Antibody Fv recognition of the bacterial RNA-binding protein Hfq

The target, Hfq: MAYPDFNADKPSAKKKGKKSHEKNRKPQDLFLLSARRNRTSVTVFLVNGFQMRGVITGFDSFVVILESDGKQQMLYKHAISTIVPIAAIDLKGAEESEE

The starting Fv, numbered sequentially along each chain: VH: QVQLVQSGAEVKKPGASVKVSCKASGYNFRDKLIHWVRQAPGQGLEWMGYIYVRHSEAKYNEKFKGKATMTSDTSASTAYMELSSLRSDDTAVYYCARETSIFSFGFEYWGQGTTVTVSS VL: DIVMTQSPSTLSASVGDRVTITCKASQSGISTHAWYQQKPGKAPKLLISDSNKLQSGVPSRFSGSGSGTEFTLTISSLQPDDFATYFCQQTGIFEFTFGQGTKLEIK

Predicted structure:
Amino acid sequence: MAYPDFNADKPSAKKKGKKSHEKNRKPQDLFLLSARRNRTSVTVFLVNGFQMRGVITGFDSFVVILESDGKQQMLYKHAISTIVPIAAIDLKGAEESEE
Amino acid sequence: QVQLVQSGAEVKKPGASVKVSCKASGYNFRDKLIHWVRQAPGQGLEWMGYIYVRHSEAKYNEKFKGKATMTSDTSASTAYMELSSLRSDDTAVYYCARETSIFSFGFEYWGQGTTVTVSS
Amino acid sequence: DIVMTQSPSTLSASVGDRVTITCKASQSGISTHAWYQQKPGKAPKLLISDSNKLQSGVPSRFSGSGSGTEFTLTISSLQPDDFATYFCQQTGIFEFTFGQGTKLEIK
């Protein structure tokens, strides 16, 4: 199954109570959404010490999709130690827009 | 095939400025860092900084802050590095280089270099 | 501020020799290292990335190793095409520091 973008999660049309992206959204989701939306270049450090660089093009609860030169890698989140963006991610602005 | 083609040699007087271009092809120009590297005659390589083209966001080696300005023109697939207030010790070959693919962090792709000579 | 120090600065050797070039970082915790070959009038050529990953098209006589603060480039049997200047590089997230270079000359 192709990894959909964050908004590809479209329940039945007009469903009241589509879980509006709750105000308790995890900081990792805010980080990943912003990095994907802005296509911020990131360095991903794996728990085994390997490093990867690219643009986050998708993610869900378990995986992150990293892309470089048209090549994709699906990374399981439990294998990721750290994600370092080349420019700061504004979590405050993203958090405020949710409110 | 990734290619970086730089502008031609420049001869400048002290106090002038120079703008070196680096035209990129063969990849998605917006989604990669372009690095600039200096090599003075008979000397080693010095990393000057990079620009992330999509955001027009540059990061400079402290040594070159205020001397170098890195910009890009997405419509021309071209990165630029401008040197201001040139001095004779700015005489060097200037390279652009692209960060490599997802698994390799070296600079695999280099421009041919641009010689800038600053003399009175 | 990471300083990459190469040794030796100049190395004289003969075809067929095994040569080793060493690069030392001033701080530990550096994430990756690269090695480049440069011939006069040419741009540097990437030989090794990630301390020991041989780049496509680079002869297998080249190898890289090391961990912590010390990294080496080894040429197992020197060929005429290998006389050049070699640079190490620390490839961090925000800094990309080169060593001062090692000139490999024919003896």

All structures and effects on binding described here are computed predictions, not measurements.

The first trial makes the heavy-chain substitution I102F in CDR-H3. The isoleucine rests against target M52, L66, S68 and Q73, and its backbone hydrogen-bonds to that of target R53. After I102F, the predicted affinity is higher. Phenylalanine keeps these contacts and also reaches target E67, K71 and Q72, so the larger ring probably covers this patch more fully. The variant becomes the template, the best design so far, on which further substitutions are made.

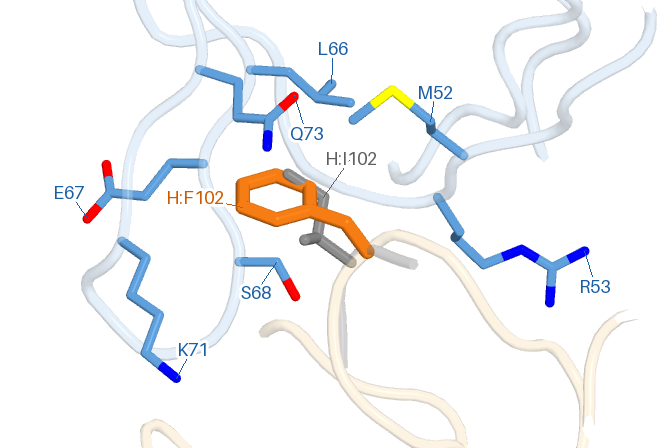
Heavy-chain I102F beside target M52, R53, L66 and Q73, with the old side chain gray, the new one orange and target residues blue. Dashes in these pictures mark polar contacts in a single prediction; the discussion ignores those that don't recur across predictions.

The second trial pairs heavy-chain H55S with light-chain K53S. The histidine, in CDR-H2, hydrogen-bonds to the backbone of target N38 and touches T40; the lysine has no steady partner. With these substitutions, the modelled hold on the target is essentially unchanged. Heavy-chain S55 only grazes target A87, but hydrogen bonds rearrange elsewhere, and a new one from heavy-chain S101 to target D69 may compensate. The template stays.

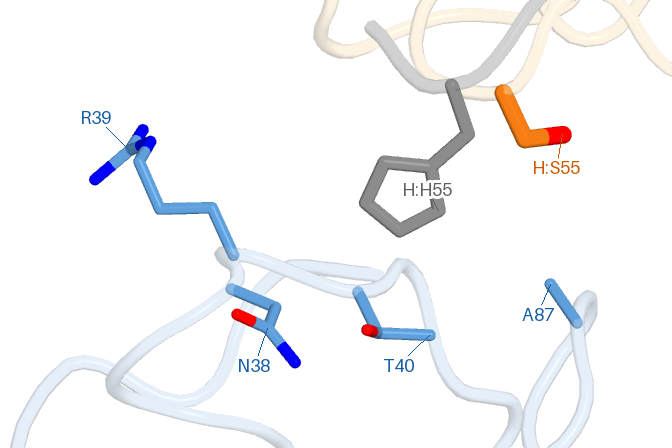
Heavy-chain H55S with target N38, R39, T40 and A87.

The third trial combines heavy-chain L33I and R98Y with light-chain T32A. The leucine touches target I86, the arginine forms a salt bridge with target D69, and the threonine brushes target Q51. As a result of these substitutions, predicted affinity decreases sharply. No reliable bound structure emerges, and the variant is dropped. Loss of the salt bridge is a plausible cause, though the three effects cannot be separated.

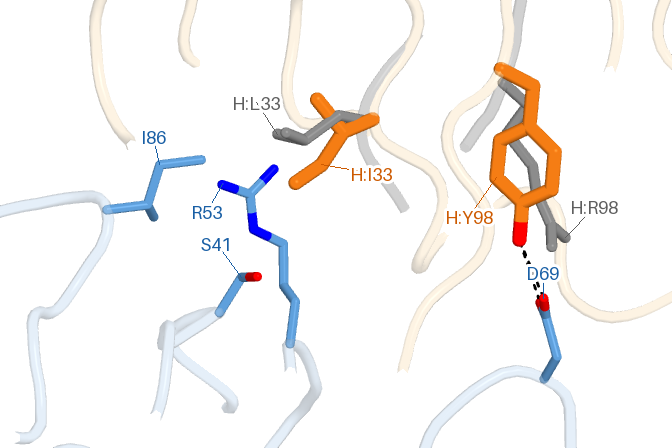
Heavy-chain L33I and R98Y with target S41, R53, D69 and I86.

The fourth trial again removes the arginine that pairs with target D69, joining heavy-chain R98Y to light-chain S31L, at a serine that grazes target Q51. The variant's computed affinity is decreased relative to the template, and its placement on the target is uncertain. Both rejected R98Y variants suggest that a neutral ring cannot replace this positive charge, although neither tests it alone.

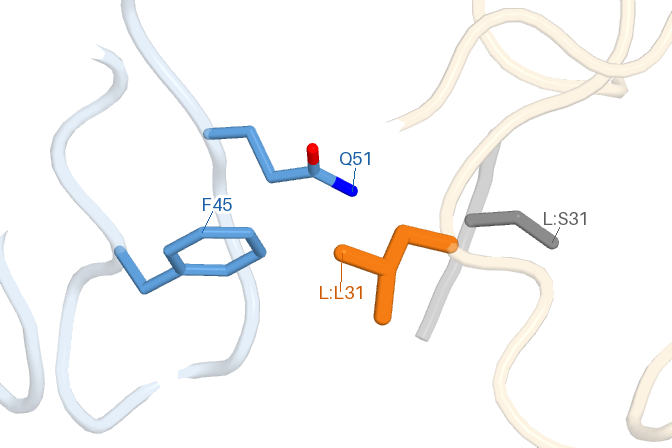
Light-chain S31L with target F45 and Q51.

The fifth trial introduces heavy-chain F102Q and light-chain I93Q. The phenylalanine covers the patch around target M52 and L66, while the isoleucine, in CDR-L3, lies against target F45 and V84. The predicted grip of this variant loosens greatly, leaving no dependable model of the complex. Polar glutamines probably suit these partly nonpolar surfaces poorly, and neither is kept.

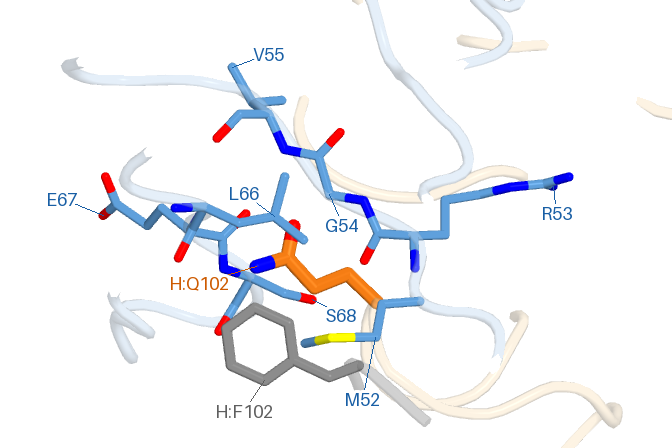
Heavy-chain F102Q in an overlay with target M52, R53, L66 and S68.

The sixth trial makes heavy-chain K32Q and A58T. The lysine, in CDR-H1, hydrogen-bonds to target S68 and forms a salt bridge with D69; the alanine has no lasting contact. Against the template, the pair likely wins on predicted binding. Glutamine hydrogen-bonds to both target residues, while threonine remains unengaged. With heavy-chain R98 already countering the charge of target D69, a neutral amide may be cheaper to bury than a second cation. Both substitutions enter the template, their separate contributions unknown.

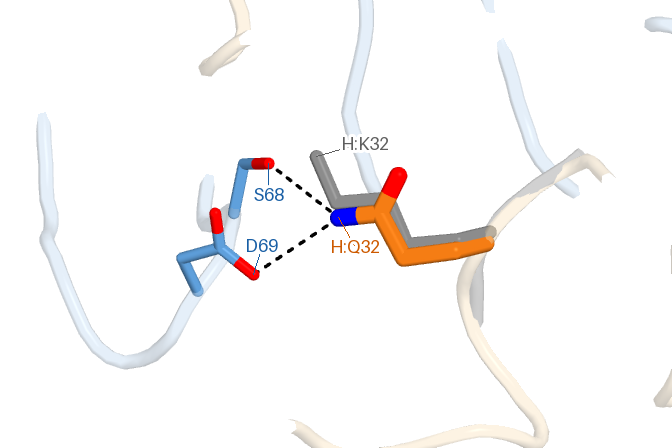
Heavy-chain K32Q with target S68 and D69.

The seventh trial makes heavy-chain Q32K, Y50I and F102A. The glutamine bonds to target S68 and D69, the tyrosine touches target I86, and the phenylalanine spans the target M52 patch. After these substitutions, the expected affinity is lower. The binder shifts, and heavy-chain D31 loses its salt bridge with target R39. Lysine regains its charge pair and isoleucine still meets target I86, but alanine, despite keeping the backbone bond to target R53, gives up most of the ring's contacts. That lost packing probably contributes, and the template stands.

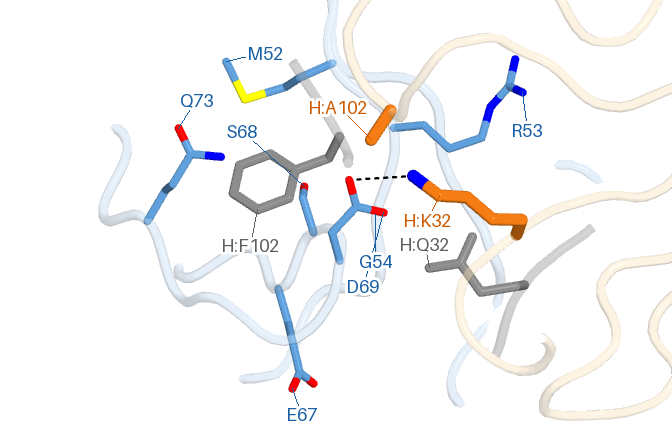
Heavy-chain F102A and Q32K with target M52, R53, S68 and D69.

The eighth trial couples heavy-chain Y50T and F105R. The tyrosine contacts target I86, and the phenylalanine lies across target T43, Q51, M52 and R53. With this pair, the modelled hold loosens. Threonine falls short of the target, while arginine hydrogen-bonds to target Q51 but sits near the like charge of R53. Lost packing, repulsion or both may be responsible, and the variant is set aside.

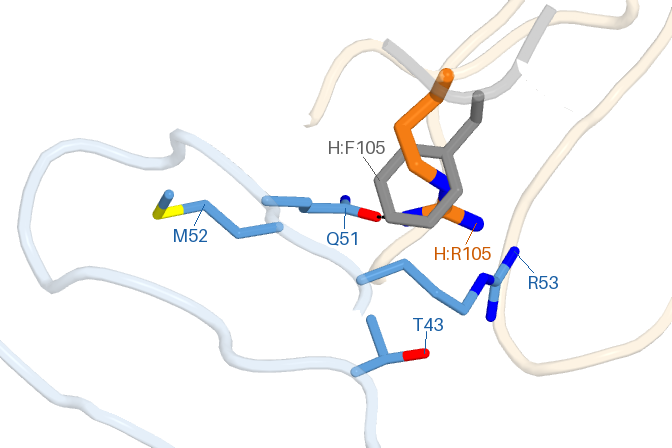
Heavy-chain F105R with target T43, Q51, M52 and R53.

The ninth trial makes light-chain F94E alone, replacing a CDR-L3 ring that leans on target V84 and I86. As a result of F94E, predicted affinity decreases steeply. No trustworthy binding arrangement is found, and the template is retained. A likely reason is the cost of stripping water from a carboxylate beside two aliphatic side chains.

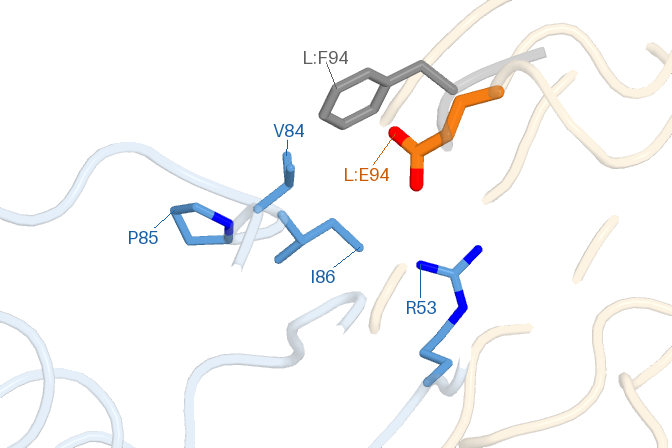
Light-chain F94E in an overlay with target R53, V84, P85 and I86.

The tenth trial joins heavy-chain F105N to light-chain G92R. The phenylalanine covers target T43 and Q51 through R53, and the glycine just reaches target R53. The variant's computed affinity is increased relative to the template, which it replaces. Neither new side chain makes steady contact, though light-chain F94 now touches target R53 and P85. The contacts do not clearly explain the gain.

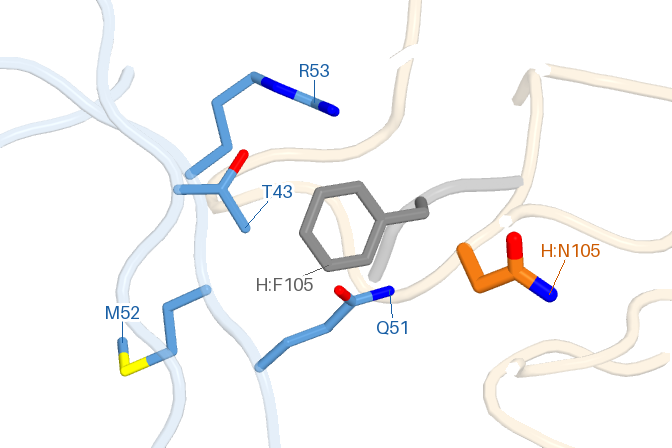
Heavy-chain F105N with target T43, Q51, M52 and R53.

The eleventh trial makes heavy-chain Y50I and light-chain F94L. Both rings touch target I86, and the phenylalanine also meets target T43, R53 and P85. The predicted grip of this variant loosens greatly. Leucine retains only target I86, isoleucine has no steady contact, and heavy-chain L33 also loses hold of target I86. Thinning the packing around that residue from several sides probably accounts for the decline. Neither substitution is kept.

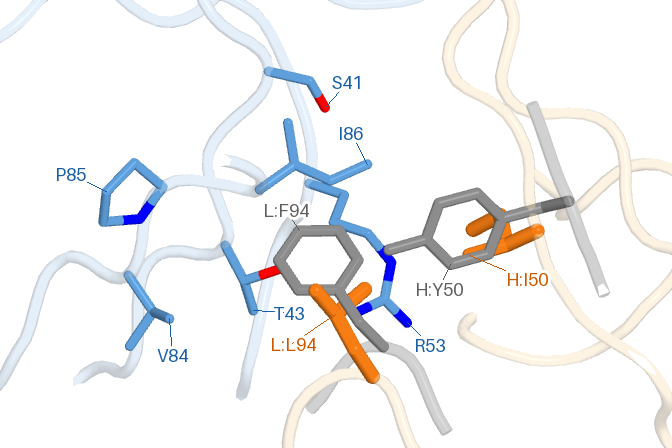
Light-chain F94L and heavy-chain Y50I with target T43, R53, P85 and I86.

The twelfth trial makes heavy-chain F103I and S104A in CDR-H3. The phenylalanine rests on target R53, and the serine has no stable partner. Against the template, the pair likely wins on modelled binding. Isoleucine only skims target R53, but alanine settles against target Q51 and R53. A smaller residue followed by a less polar one may let the loop lie closer to this strand. Both are carried forward.

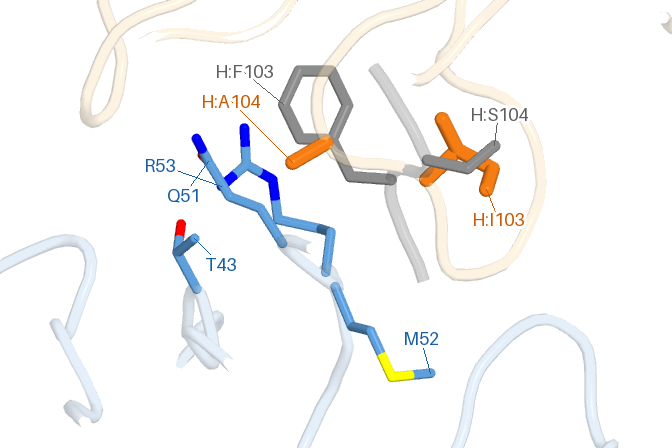
Heavy-chain S104A and F103I in an overlay with target Q51, M52 and R53.

The thirteenth trial combines heavy-chain E99R and A104L with light-chain S31R. The glutamate forms a salt bridge with target R53, the alanine fits against target Q51 and R53, and the serine grazes target Q51. After these substitutions, predicted affinity is much lower, and no credible complex results. Reversing the charge beside target R53 is a likely cause, though crowding by leucine or the second arginine may contribute. The template stays.

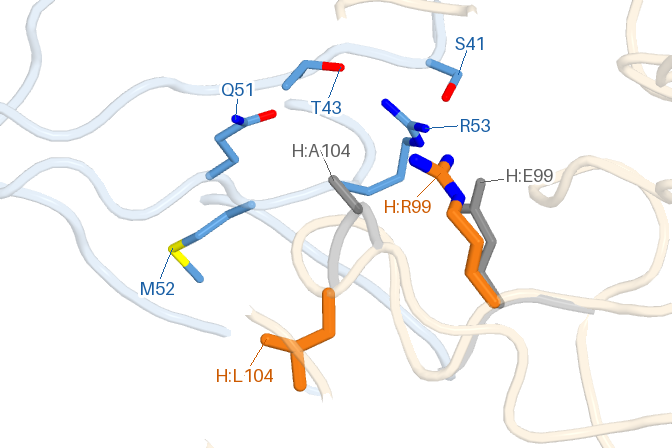
Heavy-chain A104L and E99R in an overlay with target T43, Q51 and R53.

The fourteenth trial makes heavy-chain E108A, at a CDR-H3 position with no persistent target contact. With E108A, the computed hold is about the same. Alanine makes no contact either, suggesting that this charge matters little to recognition. It is not adopted.

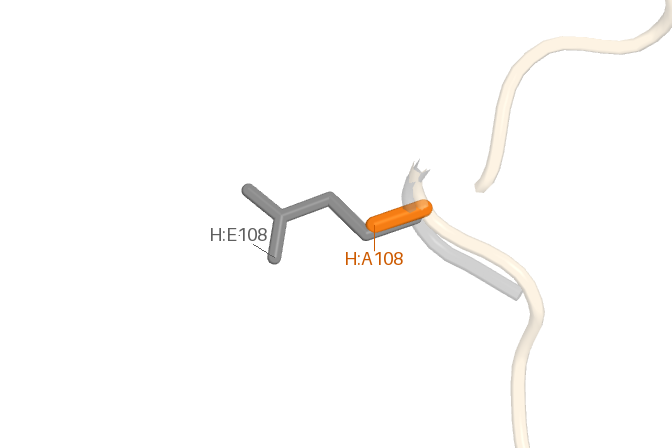
Heavy-chain E108A, with no target residue near enough to draw.

The fifteenth trial combines heavy-chain H55S with light-chain T32N and F94P. The histidine contacts target N38 and T40, the threonine brushes target Q51, and the phenylalanine touches target V42, R53, P85 and I86. As a result of these substitutions, predicted affinity increases, and all three are kept. Serine and proline make no steady contact, and light-chain I93 leaves target F45 and V84. However, light-chain N32 hydrogen-bonds to the backbone of target G49 and lies against Q51, while heavy-chain N105 gains a hydrogen bond to target R53. These gains may outweigh the lost packing, and proline, unlike glutamate, brings no charge to the nonpolar patch. No single substitution can be credited.

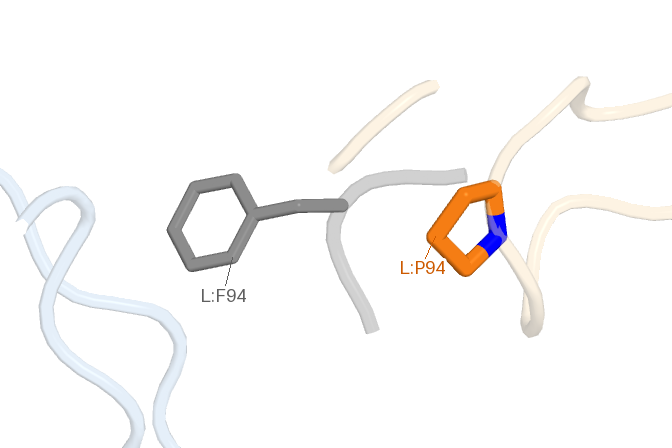
Light-chain F94P in an overlay, with no target residue near enough to draw.

This variant is the best overall, with predicted binding far stronger than at the start and a confidently modelled interface. It carries heavy-chain K32Q, H55S, A58T, I102F, F103I, S104A and F105N, and light-chain T32N, G92R and F94P.

Its sequence is: VH: QVQLVQSGAEVKKPGASVKVSCKASGYNFRDQLIHWVRQAPGQGLEWMGYIYVRSSETKYNEKFKGKATMTSDTSASTAYMELSSLRSDDTAVYYCARETSFIANGFEYWGQGTTVTVSS VL: DIVMTQSPSTLSASVGDRVTITCKASQSGISNHAWYQQKPGKAPKLLISDSNKLQSGVPSRFSGSGSGTEFTLTISSLQPDDFATYFCQQTRIPEFTFGQGTKLEIK

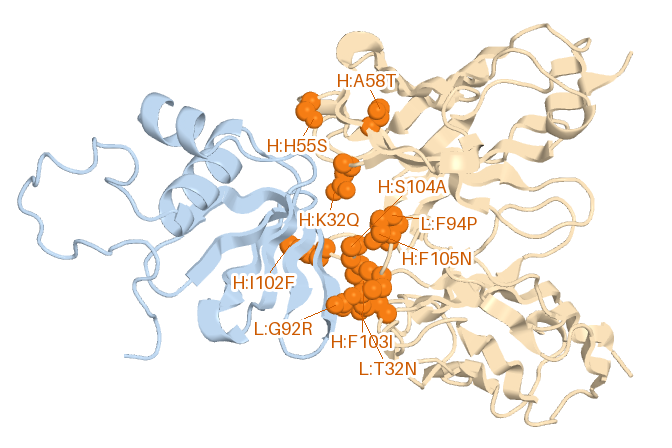
The whole final complex, with the target pale blue, the binder pale orange and side chains that differ from the start as orange spheres.

Against Hfq, the predictions most directly favor a large aromatic side chain at heavy-chain 102, spread over target M52, L66 and Q73, with its backbone bonded to target R53. They also favor complementary charges, with heavy-chain R98 facing target D69 and heavy-chain E99 facing target R53, supported by a neutral amide at heavy-chain 32. Along target G49 to R53, they favor a small nonpolar residue at heavy-chain 104 and hydrogen-bonding amides at heavy-chain 105 and light-chain 32. Target I86 is best left covered by heavy-chain L33, Y50 and Y52. Most of these preferences are inferred from combined substitutions.

The predictions disfavor designs that break the salt bridges of heavy-chain 98 and 99, put positive charge beside target R53, place a small or polar residue at heavy-chain 102, or remove the ring at heavy-chain 50. Light-chain 94 can do without its ring when accompanied by suitable changes, but a negative charge there is predicted to be very costly.